# Designing a minibinder against a MAPEG family protein

The target is a MAPEG family protein from Alphaproteobacteria.

Target sequence: MNLLLIVSAIAGFGCAIGHSYLSERYILRPLYAATNGSRILENPVNRRLMYAMWHLPSIAWSLVAAATLWMFFAPQWFDATASTLLLYFGIGIYMPAALWNAIAFRGPHVGNILLTIASLALWFGVNV

Starting binder: NFFKYFSLFPTELDNAEDVDGVEGSHKKMLKIMQKLIKAAEDDGDDDDADVLLVVFIMSWITF

This is the structural model for those sequences.
Amino acid sequence: MNLLLIVSAIAGFGCAIGHSYLSERYILRPLYAATNGSRILENPVNRRLMYAMWHLPSIAWSLVAAATLWMFFAPQWFDATASTLLLYFGIGIYMPAALWNAIAFRGPHVGNILLTIASLALWFGVNV
Amino acid sequence: NFFKYFSLFPTELDNAEDVDGVEGSHKKMLKIMQKLIKAAEDDGDDDDADVLLVVFIMSWITF
Repeated sequence: MNLLLIVSAIAGFGCAIGHSYLSERYILRPLYAATNGSRILENPVNRRLMYAMWHLPSIAWSLVAAATLWMFFAPQWFDATASTLLLYFGIGIYMPAALWNAIAFRGPHVGNILLTIASLALWFGVNV
Repeated sequence: NFFKYFSLFPTELDNAEDVDGVEGSHKKMLKIMQKLIKAAEDDGDDDDADVLLVVFIMSWITF
């Protein structure tokens, strides 16, 4: 059993918590406070949809992190197939977000660093 | 018109003032979202769903 799985889960949960907190504080709250007559932003359906969409990445990252902890603490639930699926789906959820974040902000950023740590720790935690 | 708003996102990201830190990157994304939403409103009601889809994609890359 490899402590890198714990490192991966901490990074994944850190991304989820950080994304939701920063999105609430710096994006969603200011956006909804300053609608300025916008028909899109004054529509409560649009506000609820945008709110749900902006927290969806945090849910996805939390589920991968929770499954990673499940594998660490209860490995008897994870045969070779289950471990491989978690590895590929986990990296497939973490790493594209890290790459696009790095491209969008043209360099290292706390988000792409944490998502990369989550991916690498998961890979080496499963395979080493 | 999804491609219109999708292509505007990289253009506005390139035009945005570079700022340091996580708070700066989020403020940058907020301004881009406001610009995209205003563009969709100027183009008419038919574009609202398209710009919301672009905003959804932005959420995945905005840590």

All structures and outcomes here are computed predictions, and none has been confirmed by experiment.

Step 1. P10L and H26F together greatly improve predicted binding, and this design becomes the template for further mutations. In the binder's second helix, Phe26 keeps the contacts histidine made with target Leu22, Tyr26 and Ile27 and adds Ser23. A nonpolar ring plausibly suits this greasy patch better. Position 10, in the first helix, has no stable target contact before or after, though its contribution cannot be separated out.

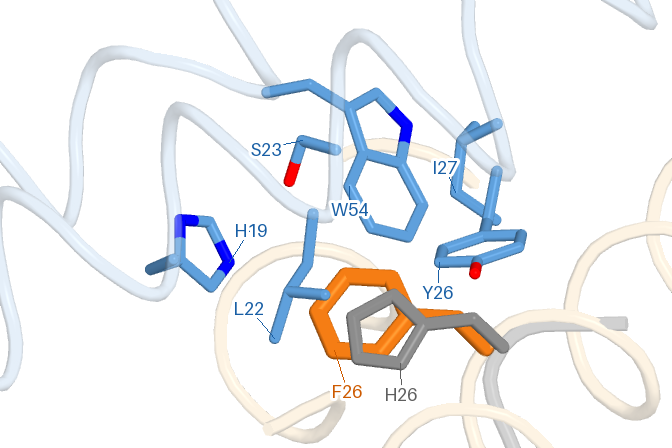
H26F beside target Leu22, Ser23, Tyr26 and Ile27, with the old side chain gray, the new one orange and target residues blue. Only one of the repeated predictions is pictured each time, with dashes for its possible hydrogen bonds; some don't hold up in repeat predictions, and the text doesn't count them.

Step 2. With F26M and W60Y, predicted binding is reduced, so the template stays. Binder Met26 loses the contact with target Ser23. In the third helix, Tyr60 gives up target Ala60 but reaches Pro96 and hydrogen-bonds to the backbone of Ile93 and Ala97. Those bonds apparently do not make up for losing one or both of the original rings.

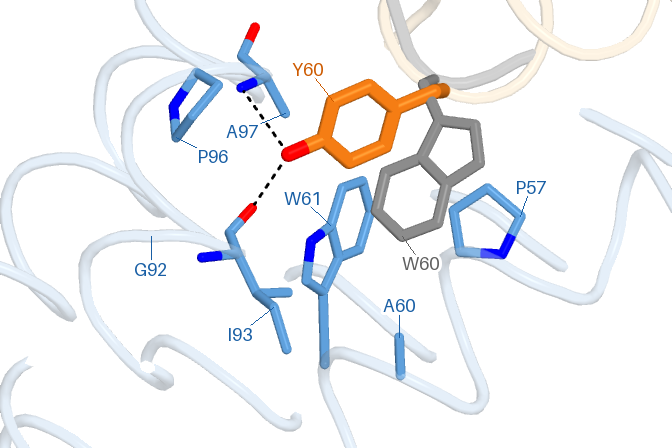
W60Y among target Pro57, Ala60, Trp61, Ile93, Pro96 and Ala97.

Step 3. A40E leaves predicted binding essentially unchanged and is not kept. Ala40, in the binder's second helix, only grazes target Arg39 and Ile40, whereas glutamate forms a salt bridge with the first and rests against the second. The cost of pulling water away from the charges may cancel the gain.

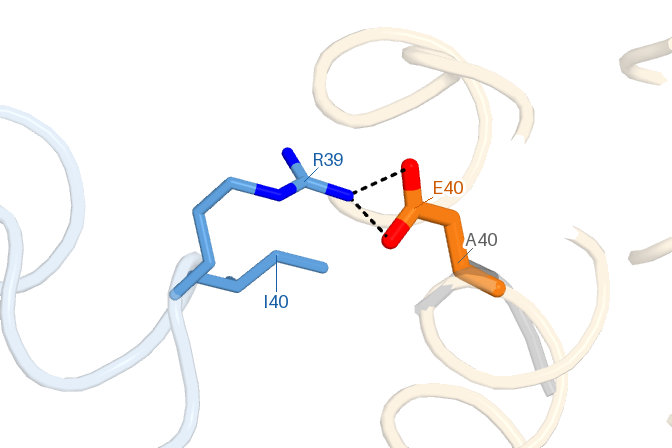
A40E next to target Arg39 and Ile40.

Step 4. After F63I, predicted binding is about the same, and the template keeps phenylalanine. At the binder's tail, Phe63 lies against target Cys15, Gly18, His19, Leu22, Gly111 and Leu114. Isoleucine shifts toward target Trp61, Ala97, Asn101 and Leu115 and makes a backbone hydrogen bond with Gly111, seemingly an even trade.

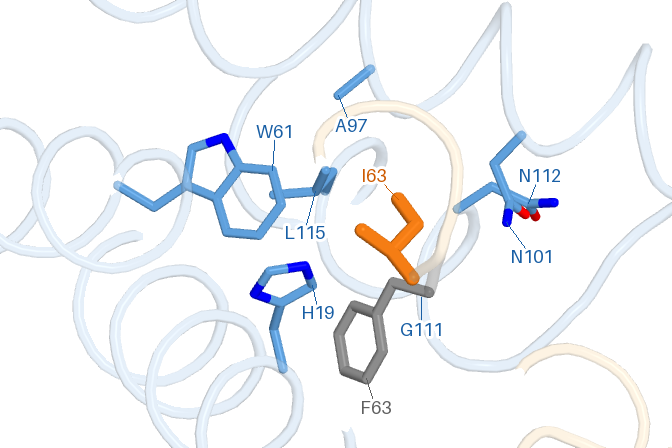
F63I with target His19, Trp61, Ala97, Asn101, Gly111 and Leu115.

Step 5. L30S and M33K sharply reduce predicted binding and are discarded. In the template's second helix, Leu30 covers target Pro30 and Leu31, while Met33 meets target Ile27 and Trp54. The mutant cannot be placed reliably, so its contacts are unknown. A small polar group and a charge are probably poor partners for this hydrophobic surface.

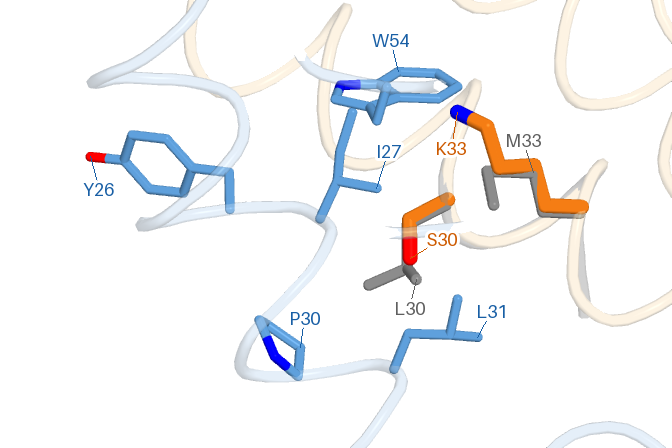
L30S and M33K with target Ile27, Pro30, Leu31 and Trp54.

Step 6. F63Y makes no real difference to predicted binding, and the template stands. Tyrosine retains most of phenylalanine's neighbours, swaps target Leu114 for Trp61 and hydrogen-bonds to the backbone of target Cys15. The site appears to accept a hydroxyl on the ring without rewarding it.

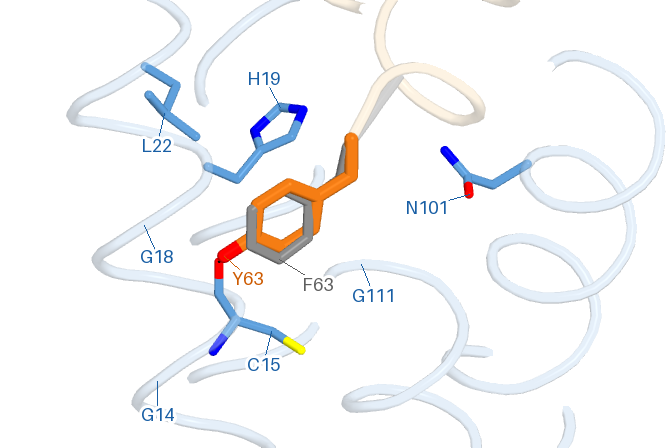
F63Y near target Cys15, Gly18, His19, Leu22 and Gly111.

Step 7. Pairing I37V with S59R greatly reduces predicted binding, and neither is kept. Binder Ile37 had touched target Ile40 and Leu41, while binder Ser59 sat against target Trp54 and hydrogen-bonded to the Met53 backbone. No trustworthy arrangement emerges for the mutant. Arginine may be too bulky for serine's place, although shortening position 37 could also matter.

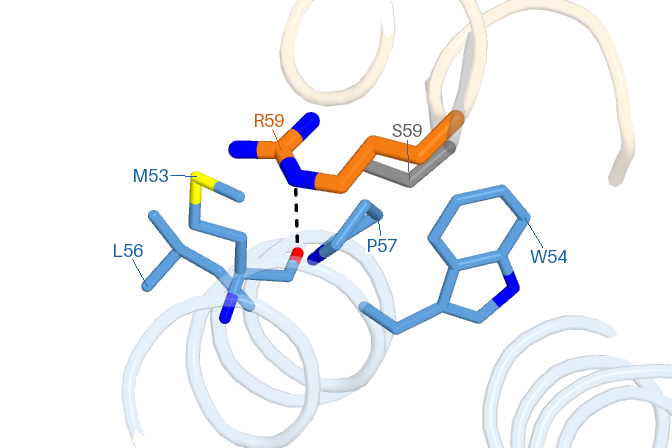
S59R beside target Met53, Trp54, Leu56 and Pro57.

Step 8. S7H and V55F leave predicted binding about level and are set aside. Binder position 7 makes no lasting target contact in either form. In the third helix, Val55 touches target Trp54, whereas Phe55 touches target Met50. Exchanging one hydrophobic contact for another seems to gain little, even with new contacts nearby at target Asn46 and Leu49.

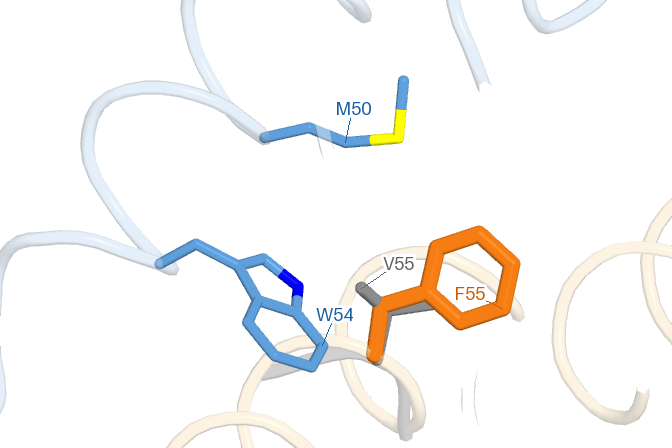
V55F with target Met50 and Trp54.

Step 9. G21N improves predicted binding and joins the template. This binder loop residue only brushes target His109 before and after, so its own contacts do not explain the result. Nearby, binder Val19 gains a contact with target Phe105 and a backbone hydrogen bond to His109. Replacing a flexible glycine may settle the loop in a useful shape.

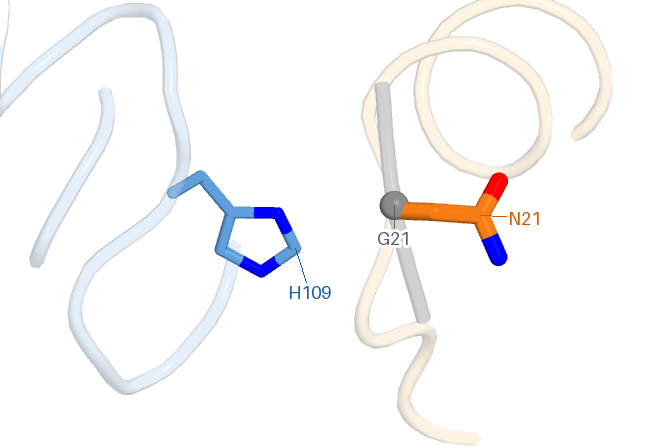
G21N near target His109.

Step 10. With A40Y and S59A, predicted binding is improved, and both enter the template. Binder Tyr40 leans on target Ile40, in place of a backbone hydrogen bond to Arg39. Binder Ala59 loses serine's bond to the target Met53 backbone but keeps the contact with Trp54 and the backbone bond to His19. Either mutation could offer a better match to its nonpolar neighbour.

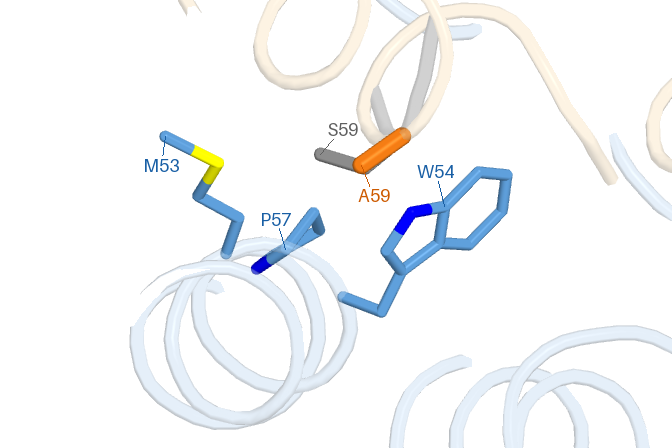
S59A beside target Met53, Trp54 and Pro57.

Step 11. F26Q and A59S cause a large reduction in predicted binding, so the template holds. Binder Gln26 still reaches target Leu22 and Tyr26 but loses Ser23 and Ile27, while binder Ser59 recovers its bond to target Met53. A polar amide on the hydrophobic patch is the likelier problem, but the return to serine may contribute.

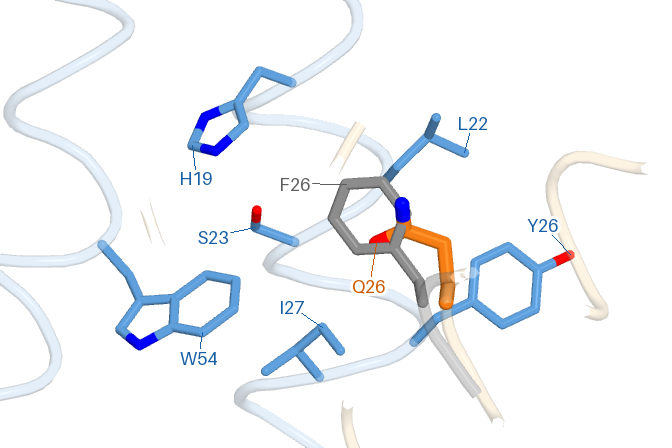
F26Q among target Leu22, Ser23, Tyr26 and Ile27.

Step 12. Combining V19E with N21G reduces predicted binding, and the pair is dropped. Binder Val19 had rested on target Phe105, but neither Glu19 nor Gly21 holds a consistent contact with the target. This fits the idea that the loop helps by presenting a hydrophobic side chain, something either mutation could upset.

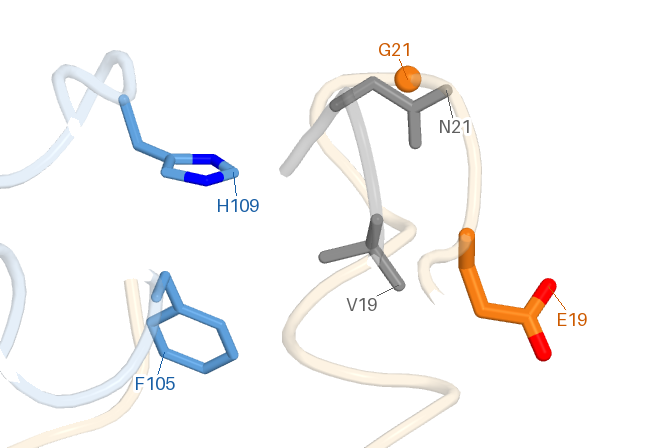
V19E and N21G with target Phe105 and His109.

Step 13. D14E leaves predicted binding effectively unchanged and is not adopted. Asp14, in the binder's first helix, forms a salt bridge with target Arg106, and the longer glutamate makes a backbone hydrogen bond to it instead. That particular salt bridge appears to be replaceable.

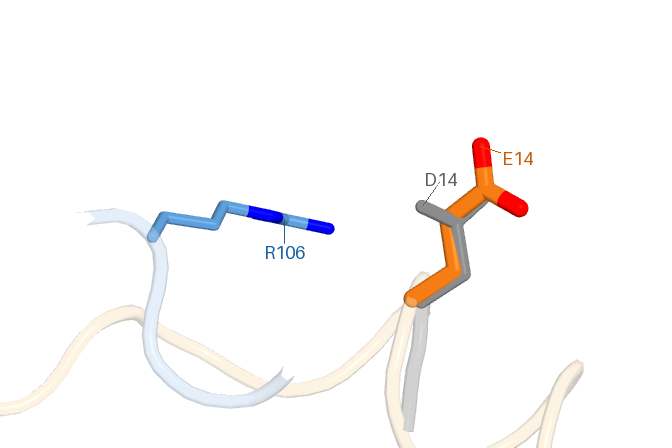
D14E next to target Arg106.

Step 14. When E41H and F63T are made together, predicted binding is reduced and the template is retained. Binder Glu41 had hydrogen-bonded to target Ser38 and the backbone of Arg39 and Ile40, a network that histidine exchanges for a bond to the Gly37 backbone. Binder Thr63 bonds to target Asn101 but abandons Cys15, Gly18, His19 and Leu22. Either loss could account for the decline.

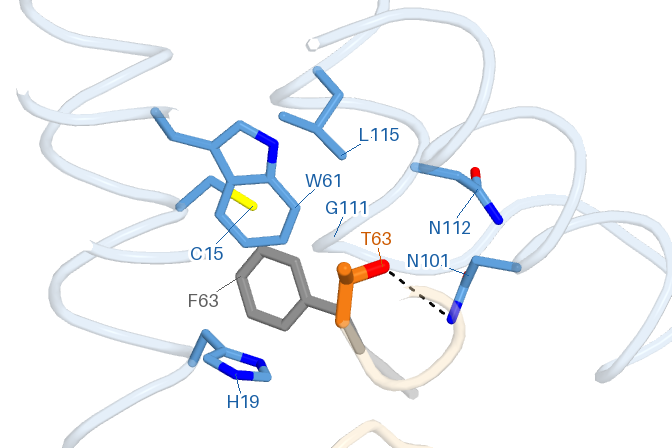
F63T with target Cys15, His19, Trp61, Asn101, Gly111 and Leu115.

Step 15. L52Y and F56V, both in the binder's third helix, reduce predicted binding and are not kept. Leu52 touched only target Met50, whereas tyrosine also reaches Leu49 and Met53 and hydrogen-bonds to Asn46. Binder Val56 keeps target Met53 but loses Leu56. The missing phenyl ring may outweigh tyrosine's additions, or tyrosine may carry a cost of its own.

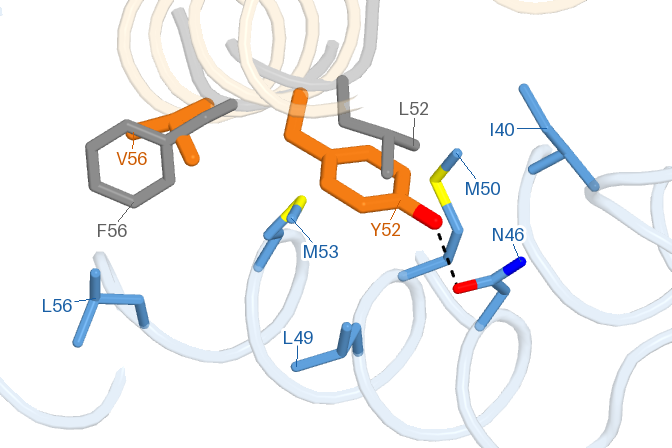
L52Y and F56V along target Asn46, Leu49, Met50, Met53 and Leu56.

Step 16. V22F reduces predicted binding, so valine stays. Early in the binder's second helix, Val22 touches target Leu22 and Val110, and phenylalanine keeps both while adding His109 and Gly111. The contacts alone do not explain the decline, though the larger ring may crowd the site.

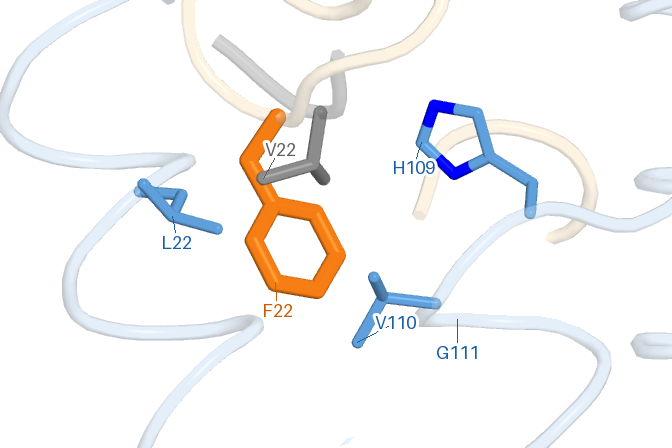
V22F among target Leu22, His109, Val110 and Gly111.

Step 17. With Y40K and F63R, predicted binding is strongly reduced, and both are rejected. Binder Lys40 still touches target Ile40. Binder Arg63 leaves target Cys15, Gly18, His19 and Leu22 for Ala97, Asn101 and Leu115. Isoleucine made a similar move without penalty, which suggests that charge in these largely nonpolar surroundings is the trouble, though losing the ring at position 40 may add to it.

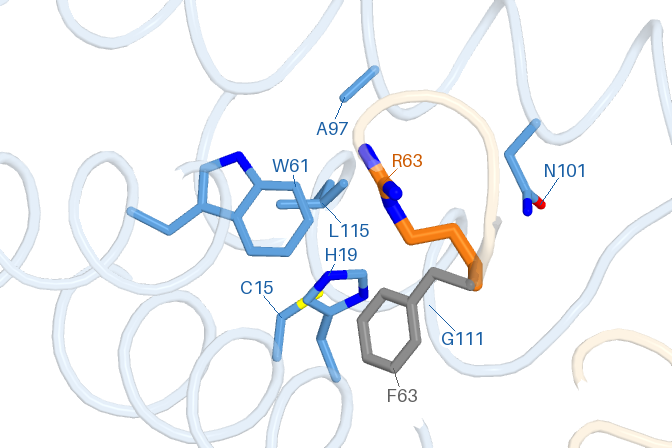
F63R with target Trp61, Ala97, Asn101, Gly111 and Leu115.

Step 18. F56V and A59I reduce predicted binding by a wide margin, leaving the template as it is. Binder Val56 loses target Leu56 and scarcely reaches Met53. Binder Ile59 touches target Met53, Trp54 and Pro57, but both it and binder Thr62 lose their backbone hydrogen bonds to target His19. The branched side chain may wedge the helix away, compounding the loss at position 56.

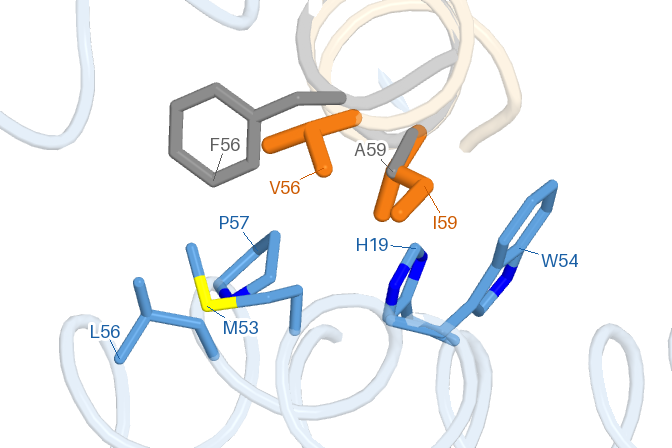
F56V and A59I beside target His19, Met53, Trp54, Leu56 and Pro57.

Step 19. L13K and D45N result in reduced predicted binding and are not carried forward. Binder Lys13 keeps leucine's contact with target Ala104 and adds a bond to its backbone, while Asn45, in a binder loop, preserves the backbone bond to target Arg39. Binder Val19 and Met29, however, both lose touch with target Phe105, so the cost may be indirect.

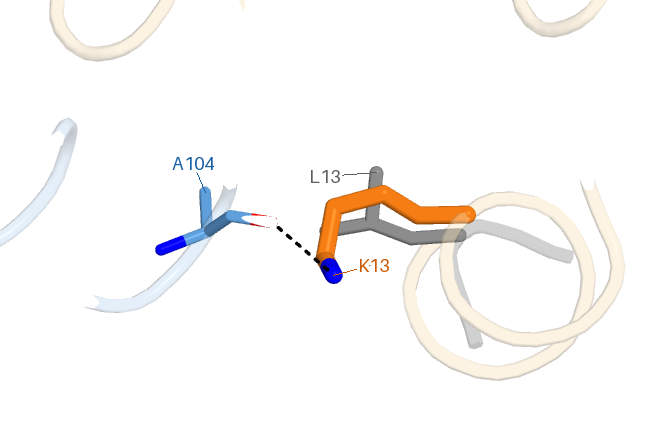
L13K next to target Ala104.

The best design overall is the template from step 10. It carries P10L, G21N, H26F, A40Y and S59A, and its predicted binding is greatly improved over the start, with a confidently modelled interface.

Final binder: NFFKYFSLFLTELDNAEDVDNVEGSFKKMLKIMQKLIKAYEDDGDDDDADVLLVVFIMAWITF

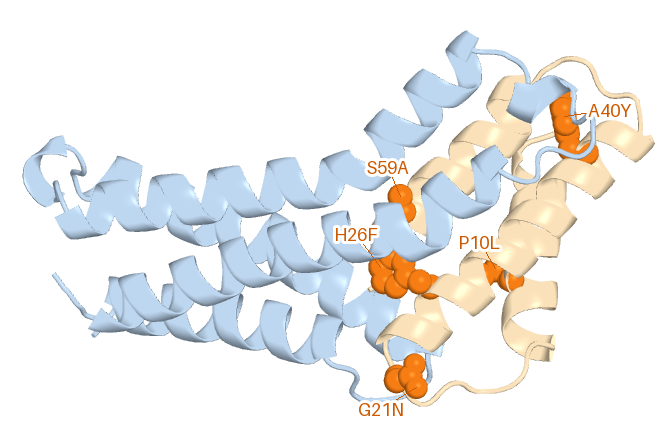
The final complex, with the target pale blue, the binder pale orange and side chains that differ from the start as orange spheres.

The predictions favor a binder that presents a broad hydrophobic face from its second and third helices. Phenylalanine is the preferred residue tried at position 26, against target Leu22, Tyr26 and Ile27. Binder Leu30, Met33 and Ile37 extend that face, and binder Phe56 and Trp60 cover the target from Met53 to Ala60. Most of these positions were changed in pairs, so their individual importance is inferred.

Small side chains are favored in places: valine over phenylalanine at binder position 22, and apparently alanine at 59, beside target Trp54. Position 63 accepts phenylalanine, tyrosine or isoleucine. Around the edges, the preferred design has Asn21, Val19 against target Phe105, Tyr40 against target Ile40, and Glu41 hydrogen-bonded to target Ser38 and the neighbouring backbone.

The predictions argue against charged or strongly polar replacements at binder positions 19, 26, 30, 33 and 63, extra bulk at 22 or 59, and a smaller side chain at 56. An added salt bridge or hydrogen bond is not enough on its own to improve predicted binding, so the hydrophobic fit is the thing to protect.